Side-chain swaps in a nanobody against a ketosteroid isomerase homolog

The target was a ketosteroid isomerase homolog from Gammaproteobacteria: MTDQDHAKQIRQLIDGWSQAVARKDVGAIMQFYSPPLRAFDAIGPLQFQSRDAYQQHWQHCMTFCPGEFRFEVHQLDVQADNELAFCHFLNYGGGTDSEGQLHLCWLRCTQCWQLQPDGWKIIHEHFSVPVDMKSGKGQFDLKPDGL

The starting nanobody, numbered sequentially along the chain, was: QVQLQESGGGLVQPGSSLRLSCAASGFDSDFVFYHWVRQAPGKGPEWVSIIMDVGGMKNYATSVKGRFSISRDNPSKTLYLQMNSLRPEDSAVYYCARDDEFLSPEEIVRRLEEYRGQGTQVTVSS

Here is the predicted structure of the unmutated complex.
Amino acid sequence: MTDQDHAKQIRQLIDGWSQAVARKDVGAIMQFYSPPLRAFDAIGPLQFQSRDAYQQHWQHCMTFCPGEFRFEVHQLDVQADNELAFCHFLNYGGGTDSEGQLHLCWLRCTQCWQLQPDGWKIIHEHFSVPVDMKSGKGQFDLKPDGL
Amino acid sequence: QVQLQESGGGLVQPGSSLRLSCAASGFDSDFVFYHWVRQAPGKGPEWVSIIMDVGGMKNYATSVKGRFSISRDNPSKTLYLQMNSLRPEDSAVYYCARDDEFLSPEEIVRRLEEYRGQGTQVTVSS
Repeated sequence: MTDQDHAKQIRQLIDGWSQAVARKDVGAIMQFYSPPLRAFDAIGPLQFQSRDAYQQHWQHCMTFCPGEFRFEVHQLDVQADNELAFCHFLNYGGGTDSEGQLHLCWLRCTQCWQLQPDGWKIIHEHFSVPVDMKSGKGQFDLKPDGL
Repeated sequence: QVQLQESGGGLVQPGSSLRLSCAASGFDSDFVFYHWVRQAPGKGPEWVSIIMDVGGMKNYATSVKGRFSISRDNPSKTLYLQMNSLRPEDSAVYYCARDDEFLSPEEIVRRLEEYRGQGTQVTVSS
């Protein structure tokens, strides 16, 4: 398979992953992750060093949005060879809280994938927002240019 | 270092409303969650509600959903719990807790002493 063929595989996996997130299926979401995992989320602890810890974090996040949930991948760029791949994208996501109020924001995301005996798995994932240097606060209200 | 002071408790009749306040002193950041946790006499702590300081995302225990409302006034940095349609089983000491680790309800209850203020007593009695 060519590098373009591997990148197509990763794009298909990311689509499946984002759909699992959008339907709040934590069991399906976690199938995409390697048991050895290092993840940096935009909220919570500095890092997650196991799939189990990251699964608990996903479950906890989902409790905030009992209603409709959105999780969209925008401006996806993938580079891959036959053993490793990485991607970066802008994530537009969130949902309706328990009082019916809609919360949506843009996050930056990077994922690193590795071909393992049971298929391609995420070994690292990073969600972030920029920090405002004047206030020291995360900027959850930023938007992509041209939208 | 953040210090928390709960207030607004009291003795009320069933069906009444109360609004609890939690004042925070010290530095406060965007990546903070505030919880309300209550503890009735002779019982373990029970998680009540959470709000994310940024964006205002909220959640509630099933026992209070629809009756209680958590909010935060960003300018004053004051956390509130509006309690409507109070019942005798809502009687407890109510604590606010400032969480910079994104703790689950189970975790904040287990580690409550690390995060809470002094508490305010709510008694619902006819």

However plausible they look, all structures and binding effects here were computed, and none was measured.

Trial 1 made F102Y in the binder's CDR3, and as a result a great deal of predicted affinity was lost. Phe102 had nestled among the target's Ile43, Gly44, His57, His60, Cys61 and Phe64, whereas the variant could not be placed reliably on the target. Tyrosine adds only a hydroxyl, so this pocket probably lacked either room or a hydrogen-bond partner for it.

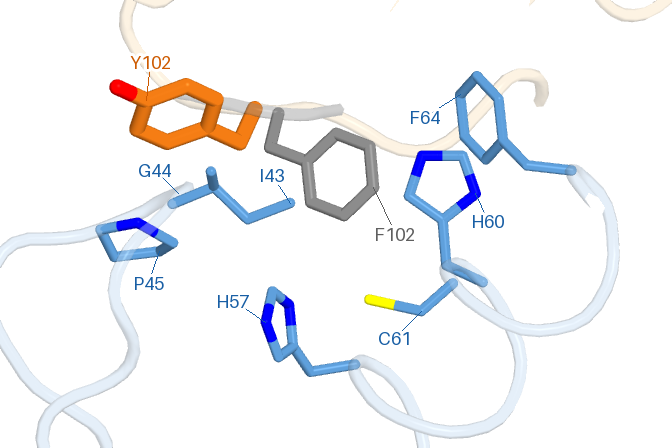
F102Y overlaid on the earlier pose near target Ile43, His57, His60 and Phe64, with the old side chain gray, the new one orange and target residues blue. The close-ups each come from a single predicted structure, whose polar contacts are dashed; a bond that most other predictions lack is treated as absent in the text.

Once G56P in CDR2 and S104G in CDR3 were made in trial 2, the modelled interaction was badly undermined. Gly56 had only grazed target Asp97 and His103, and Ser104 had brushed target His60, yet no dependable binding pose remained. Proline restricts a backbone and glycine loosens it, so either swap could have disturbed the shape of its loop.

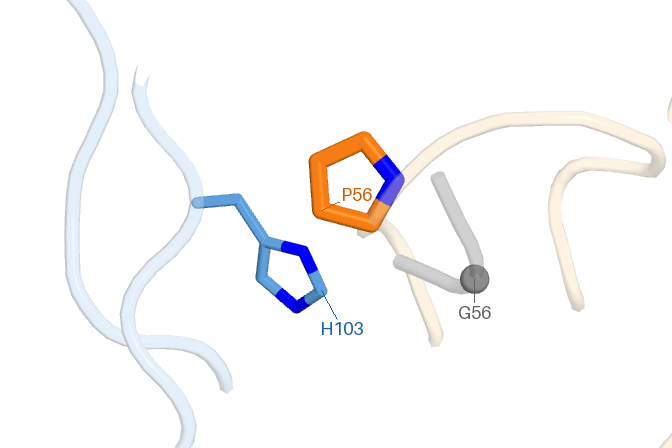
G56P overlaid on the earlier pose beside target His103.

Trial 3 introduced I50L and M57S in CDR2, and what we saw was far looser predicted binding. Both original side chains had rested against target Phe64, with Met57 also reaching target His103, and the variant found no convincing pose. Shifting a branch point and removing a long nonpolar chain may have spoiled the fit around Phe64, though their effects could not be separated.

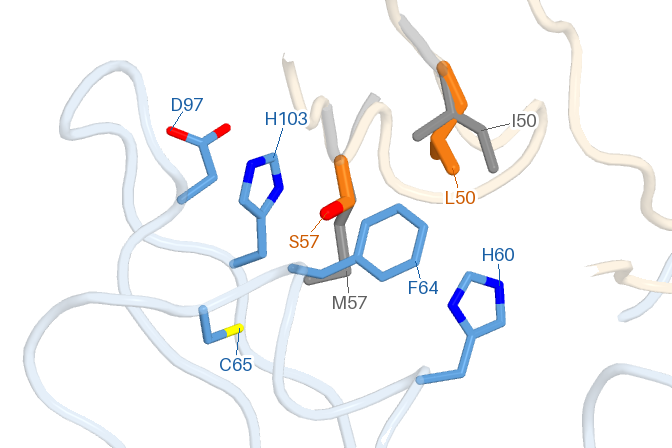
I50L and M57S overlaid on the earlier pose near target His60, Phe64, Cys65 and His103.

As a result of F33W in trial 4, predicted affinity fell. Phe33, in CDR1, had also leaned on target Phe64, and with tryptophan there the placement of the nanobody became uncertain. The larger ring system was probably too bulky for this spot. The starting design remained the incumbent.

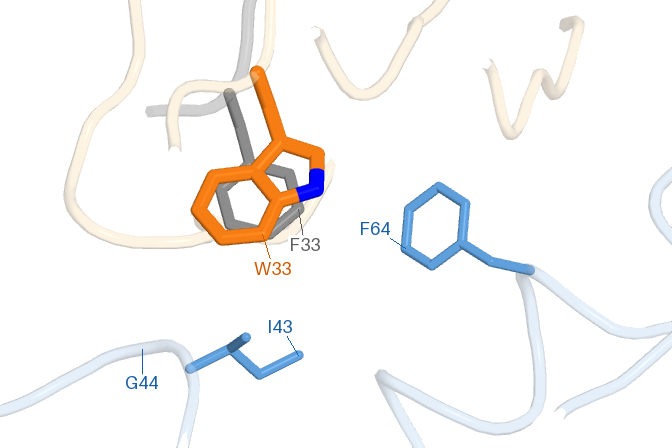
F33W with target Ile43, Gly44 and Phe64.

Once trial 5 made G55M in CDR2, the modelled interaction was strengthened. Met55 kept the backbone hydrogen bond that glycine had made to target His103 and added a contact with target Phe140. A flexible, nonpolar side chain suits an aromatic surface, which apparently outweighed two losses: the hydrogen bond from binder Asp30 to the backbone of target Gly138, and the contact of binder Phe33 with target Phe64. G55M was carried forward.

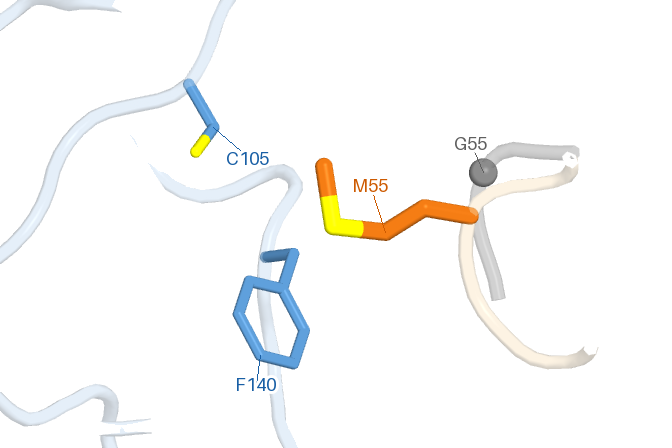
G55M with target Cys105 and Phe140.

Trial 6 introduced D28N in CDR1 and S104T in CDR3, and the prediction was tighter binding. Position 28 had no consistent contact before or after, but Thr104 settled against target His60, which serine had only skimmed. Elsewhere, binder Met52 lost contact with target Ile43. Threonine's extra methyl group was a plausible source of the gain, although this trial alone could not assign credit. Both swaps joined the incumbent.

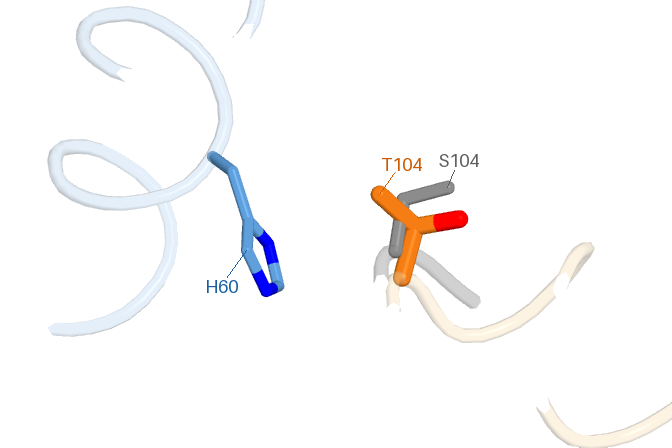
S104T beside target His60.

With V54I in trial 7, predicted affinity was neither appreciably gained nor lost. Valine and isoleucine both lay against target Phe140 from this CDR2 position. Both branch at the beta carbon, and the added carbon seemingly found little more to do, so the incumbent kept Val54.

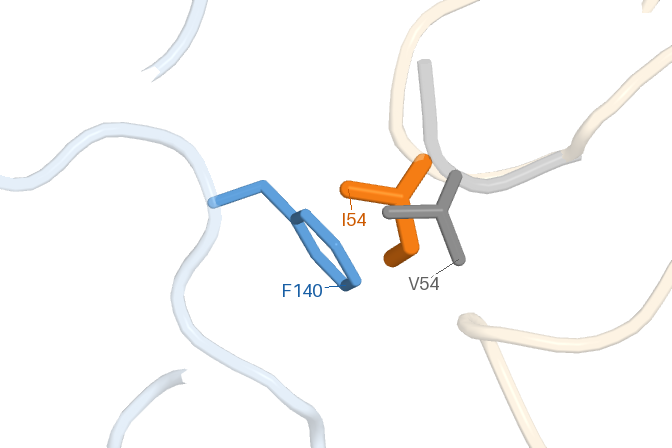
V54I beside target Phe140.

Once K58H and F102H were made in trial 8, the computed interaction was severely weakened. Lys58, in CDR2, had formed a salt bridge with target Glu99, and Phe102 had filled the pocket around target Ile43, His60 and Phe64. No trustworthy pose survived. Histidine is shorter than lysine and mostly uncharged, and it is smaller and more polar than phenylalanine, so either swap could have done the damage.

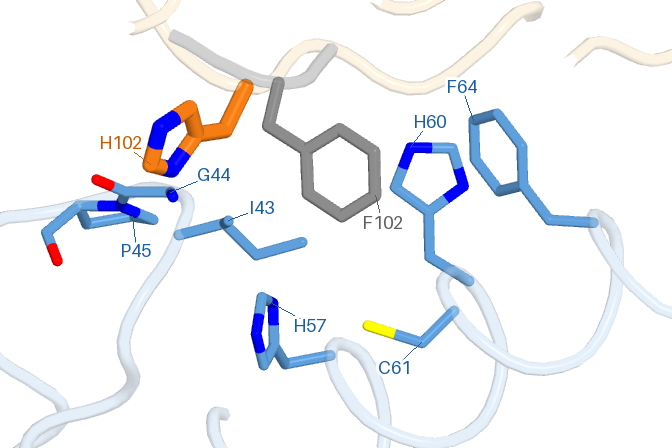
F102H overlaid on the earlier pose among target Ile43, His57, His60, Cys61 and Phe64.

Trial 9 introduced the reversion T104S, and what we saw was looser predicted binding. Serine still met target His60, while binder Met55 lost a contact with target Cys105. Because Asn28 stayed in place, this comparison showed that threonine itself contributed. Its branched side chain may have fitted the histidine better or steadied CDR3, and it was retained.

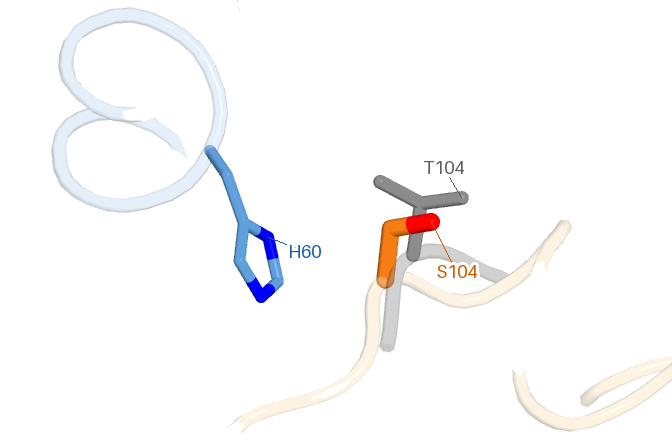
T104S beside target His60.

As a result of M57G and N59L in trial 10, predicted affinity dropped sharply. Met57 had covered target Phe64 and His103, whereas glycine made only glancing contact with target Asp97 and His103. Asn59, also in CDR2, had hydrogen-bonded to target Ser98 and the backbone of target Thr63. Leucine lay against target Phe64, Pro66 and Ser98, but its side chain could not make those bonds. A new backbone hydrogen bond between binder Lys58 and target Ser98 evidently did not compensate, and either swap may have been costly.

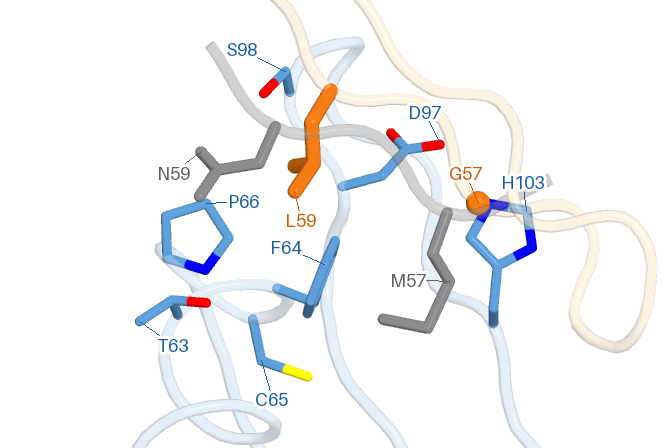
M57G and N59L with target Thr63, Phe64, Pro66, Asp97, Ser98 and His103.

Once trial 11 made R110A in CDR3, the modelled interaction was undermined. Neither arginine nor alanine had lasting contact with the target, although the hydrogen bond from framework Ser69 to target Glu99 disappeared. Direct contacts did not explain the result; the arginine may have supported the nanobody's own conformation.

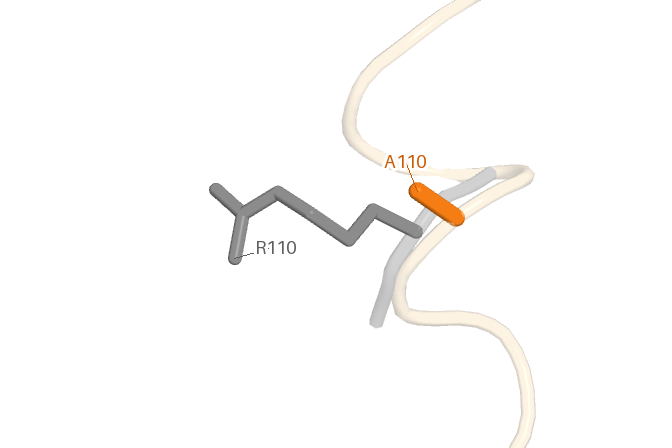
R110A, with no target residue near enough to draw.

Trial 12 introduced V54L, and the prediction was looser binding. Leucine touched target Phe140 just as valine had, so the contacts offered no explanation. Since isoleucine had been tolerated, size alone was an unlikely cause, and the position may have preferred a beta-branched shape.

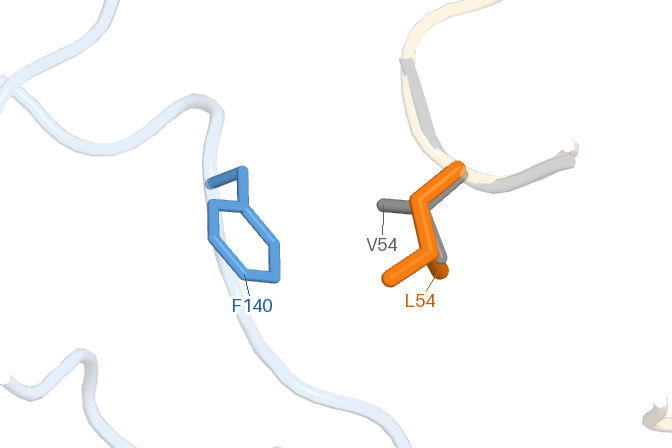
V54L beside target Phe140.

Trial 13 combined F31S with V54I, and predicted affinity stayed about level. Phe31, in CDR1, had rested on target Lys137 and Gly138, and serine gave up those contacts, while Ile54 stayed against target Phe140. As V54I had been roughly neutral alone, the Phe31 ring seemed to contribute little at this stage. Neither swap was kept.

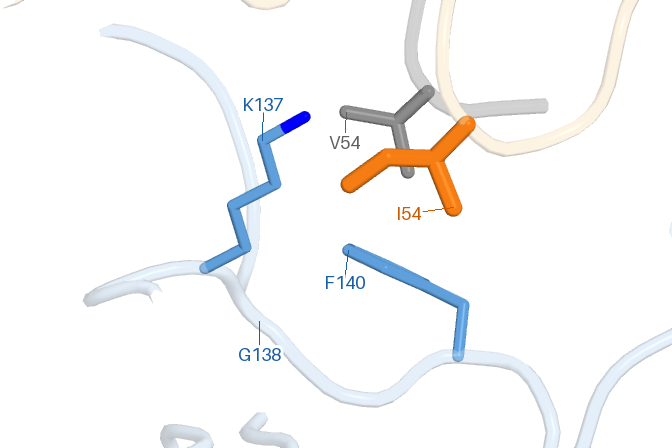
V54I with target Lys137, Gly138 and Phe140.

Once D53A was made in trial 14, the computed interaction was strengthened. This CDR2 position had no stable target contact in either form, but the surrounding interface shifted. Binder Phe33 regained target Phe64, binder Met52 reached target Phe140, and the backbone of binder Lys58 hydrogen-bonded to target Asp97. Meanwhile binder Val54 left target Phe140, and binder Phe102 left target Gly44. Removing the charged side chain may have let the loop settle more favorably, and D53A entered the incumbent.

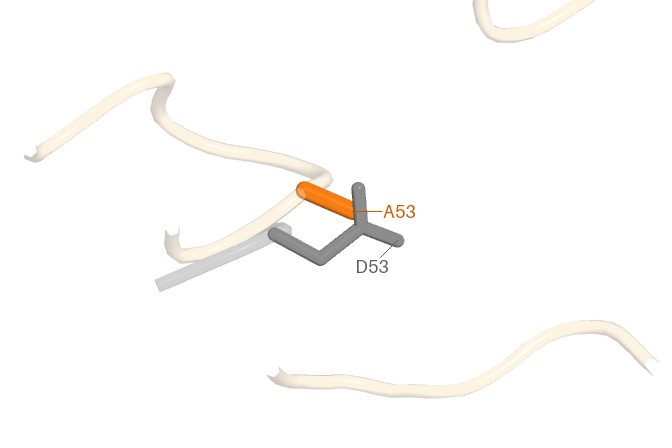
D53A, with no target residue near enough to draw.

Trial 15 introduced T104N, and what we saw was much looser predicted binding. Asparagine still touched target His60, but binder Phe33 lost target Phe64, binder Asn59 no longer lay against target Ser98, and the backbone bond from binder Lys58 to target Asp97 vanished. Like serine, asparagine lacks threonine's methyl group and beta branch, which may have helped seat the wider interface.

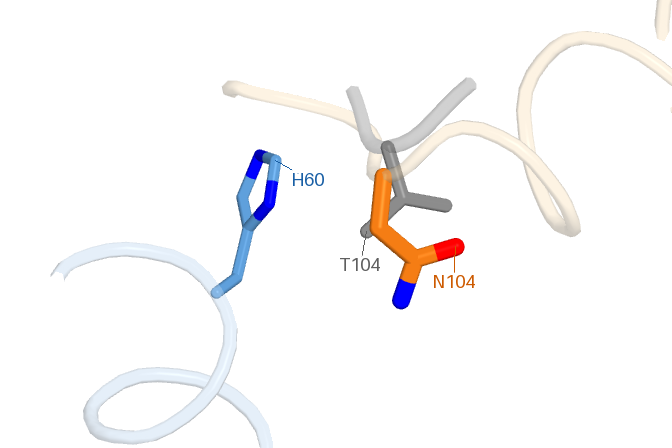
T104N beside target His60.

The best design was that of trial 14, which carried D28N, D53A, G55M and S104T, had a confidently modelled interface and was predicted to bind far better than the start: QVQLQESGGGLVQPGSSLRLSCAASGFNSDFVFYHWVRQAPGKGPEWVSIIMAVMGMKNYATSVKGRFSISRDNPSKTLYLQMNSLRPEDSAVYYCARDDEFLTPEEIVRRLEEYRGQGTQVTVSS

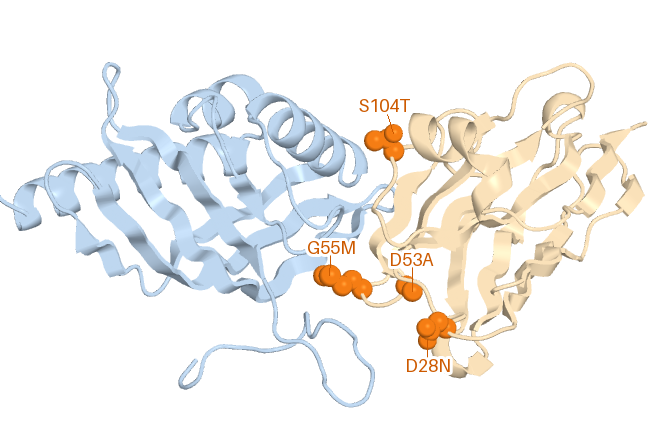
The final complex, with the target pale blue, the binder pale orange and side chains that differ from the start as orange spheres.

Overall, the predictions favored a binder that covered this target's aromatic residues with well-fitted nonpolar side chains. That meant phenylalanine at 102 in the pocket of target Ile43, His57, His60, Cys61 and Phe64, with binder Phe33, Ile50 and Met57 also gathered around Phe64. It also meant methionine at 55 against target His103, Cys105 and Phe140, with binder Met52 sharing Phe140, and threonine at 104 against target His60. The polar side of the interface came from binder Lys58 and Tyr60 engaging target Glu99, binder Asn59 hydrogen-bonding to target Thr63 and Ser98, and binder Asp30 pairing with target Lys137, though none was tested alone.

The predictions also preferred alanine over aspartate at 53, valine or isoleucine over leucine at 54, and arginine over alanine at 110, while position 31 appeared forgiving. They disfavored tyrosine at 102, tryptophan at 33, and serine or asparagine at 104. Shortening Met57, replacing Ile50, Lys58 or Asn59, and placing proline at 56, histidine at 102 or glycine at 104 all looked risky, but that evidence came only from paired swaps.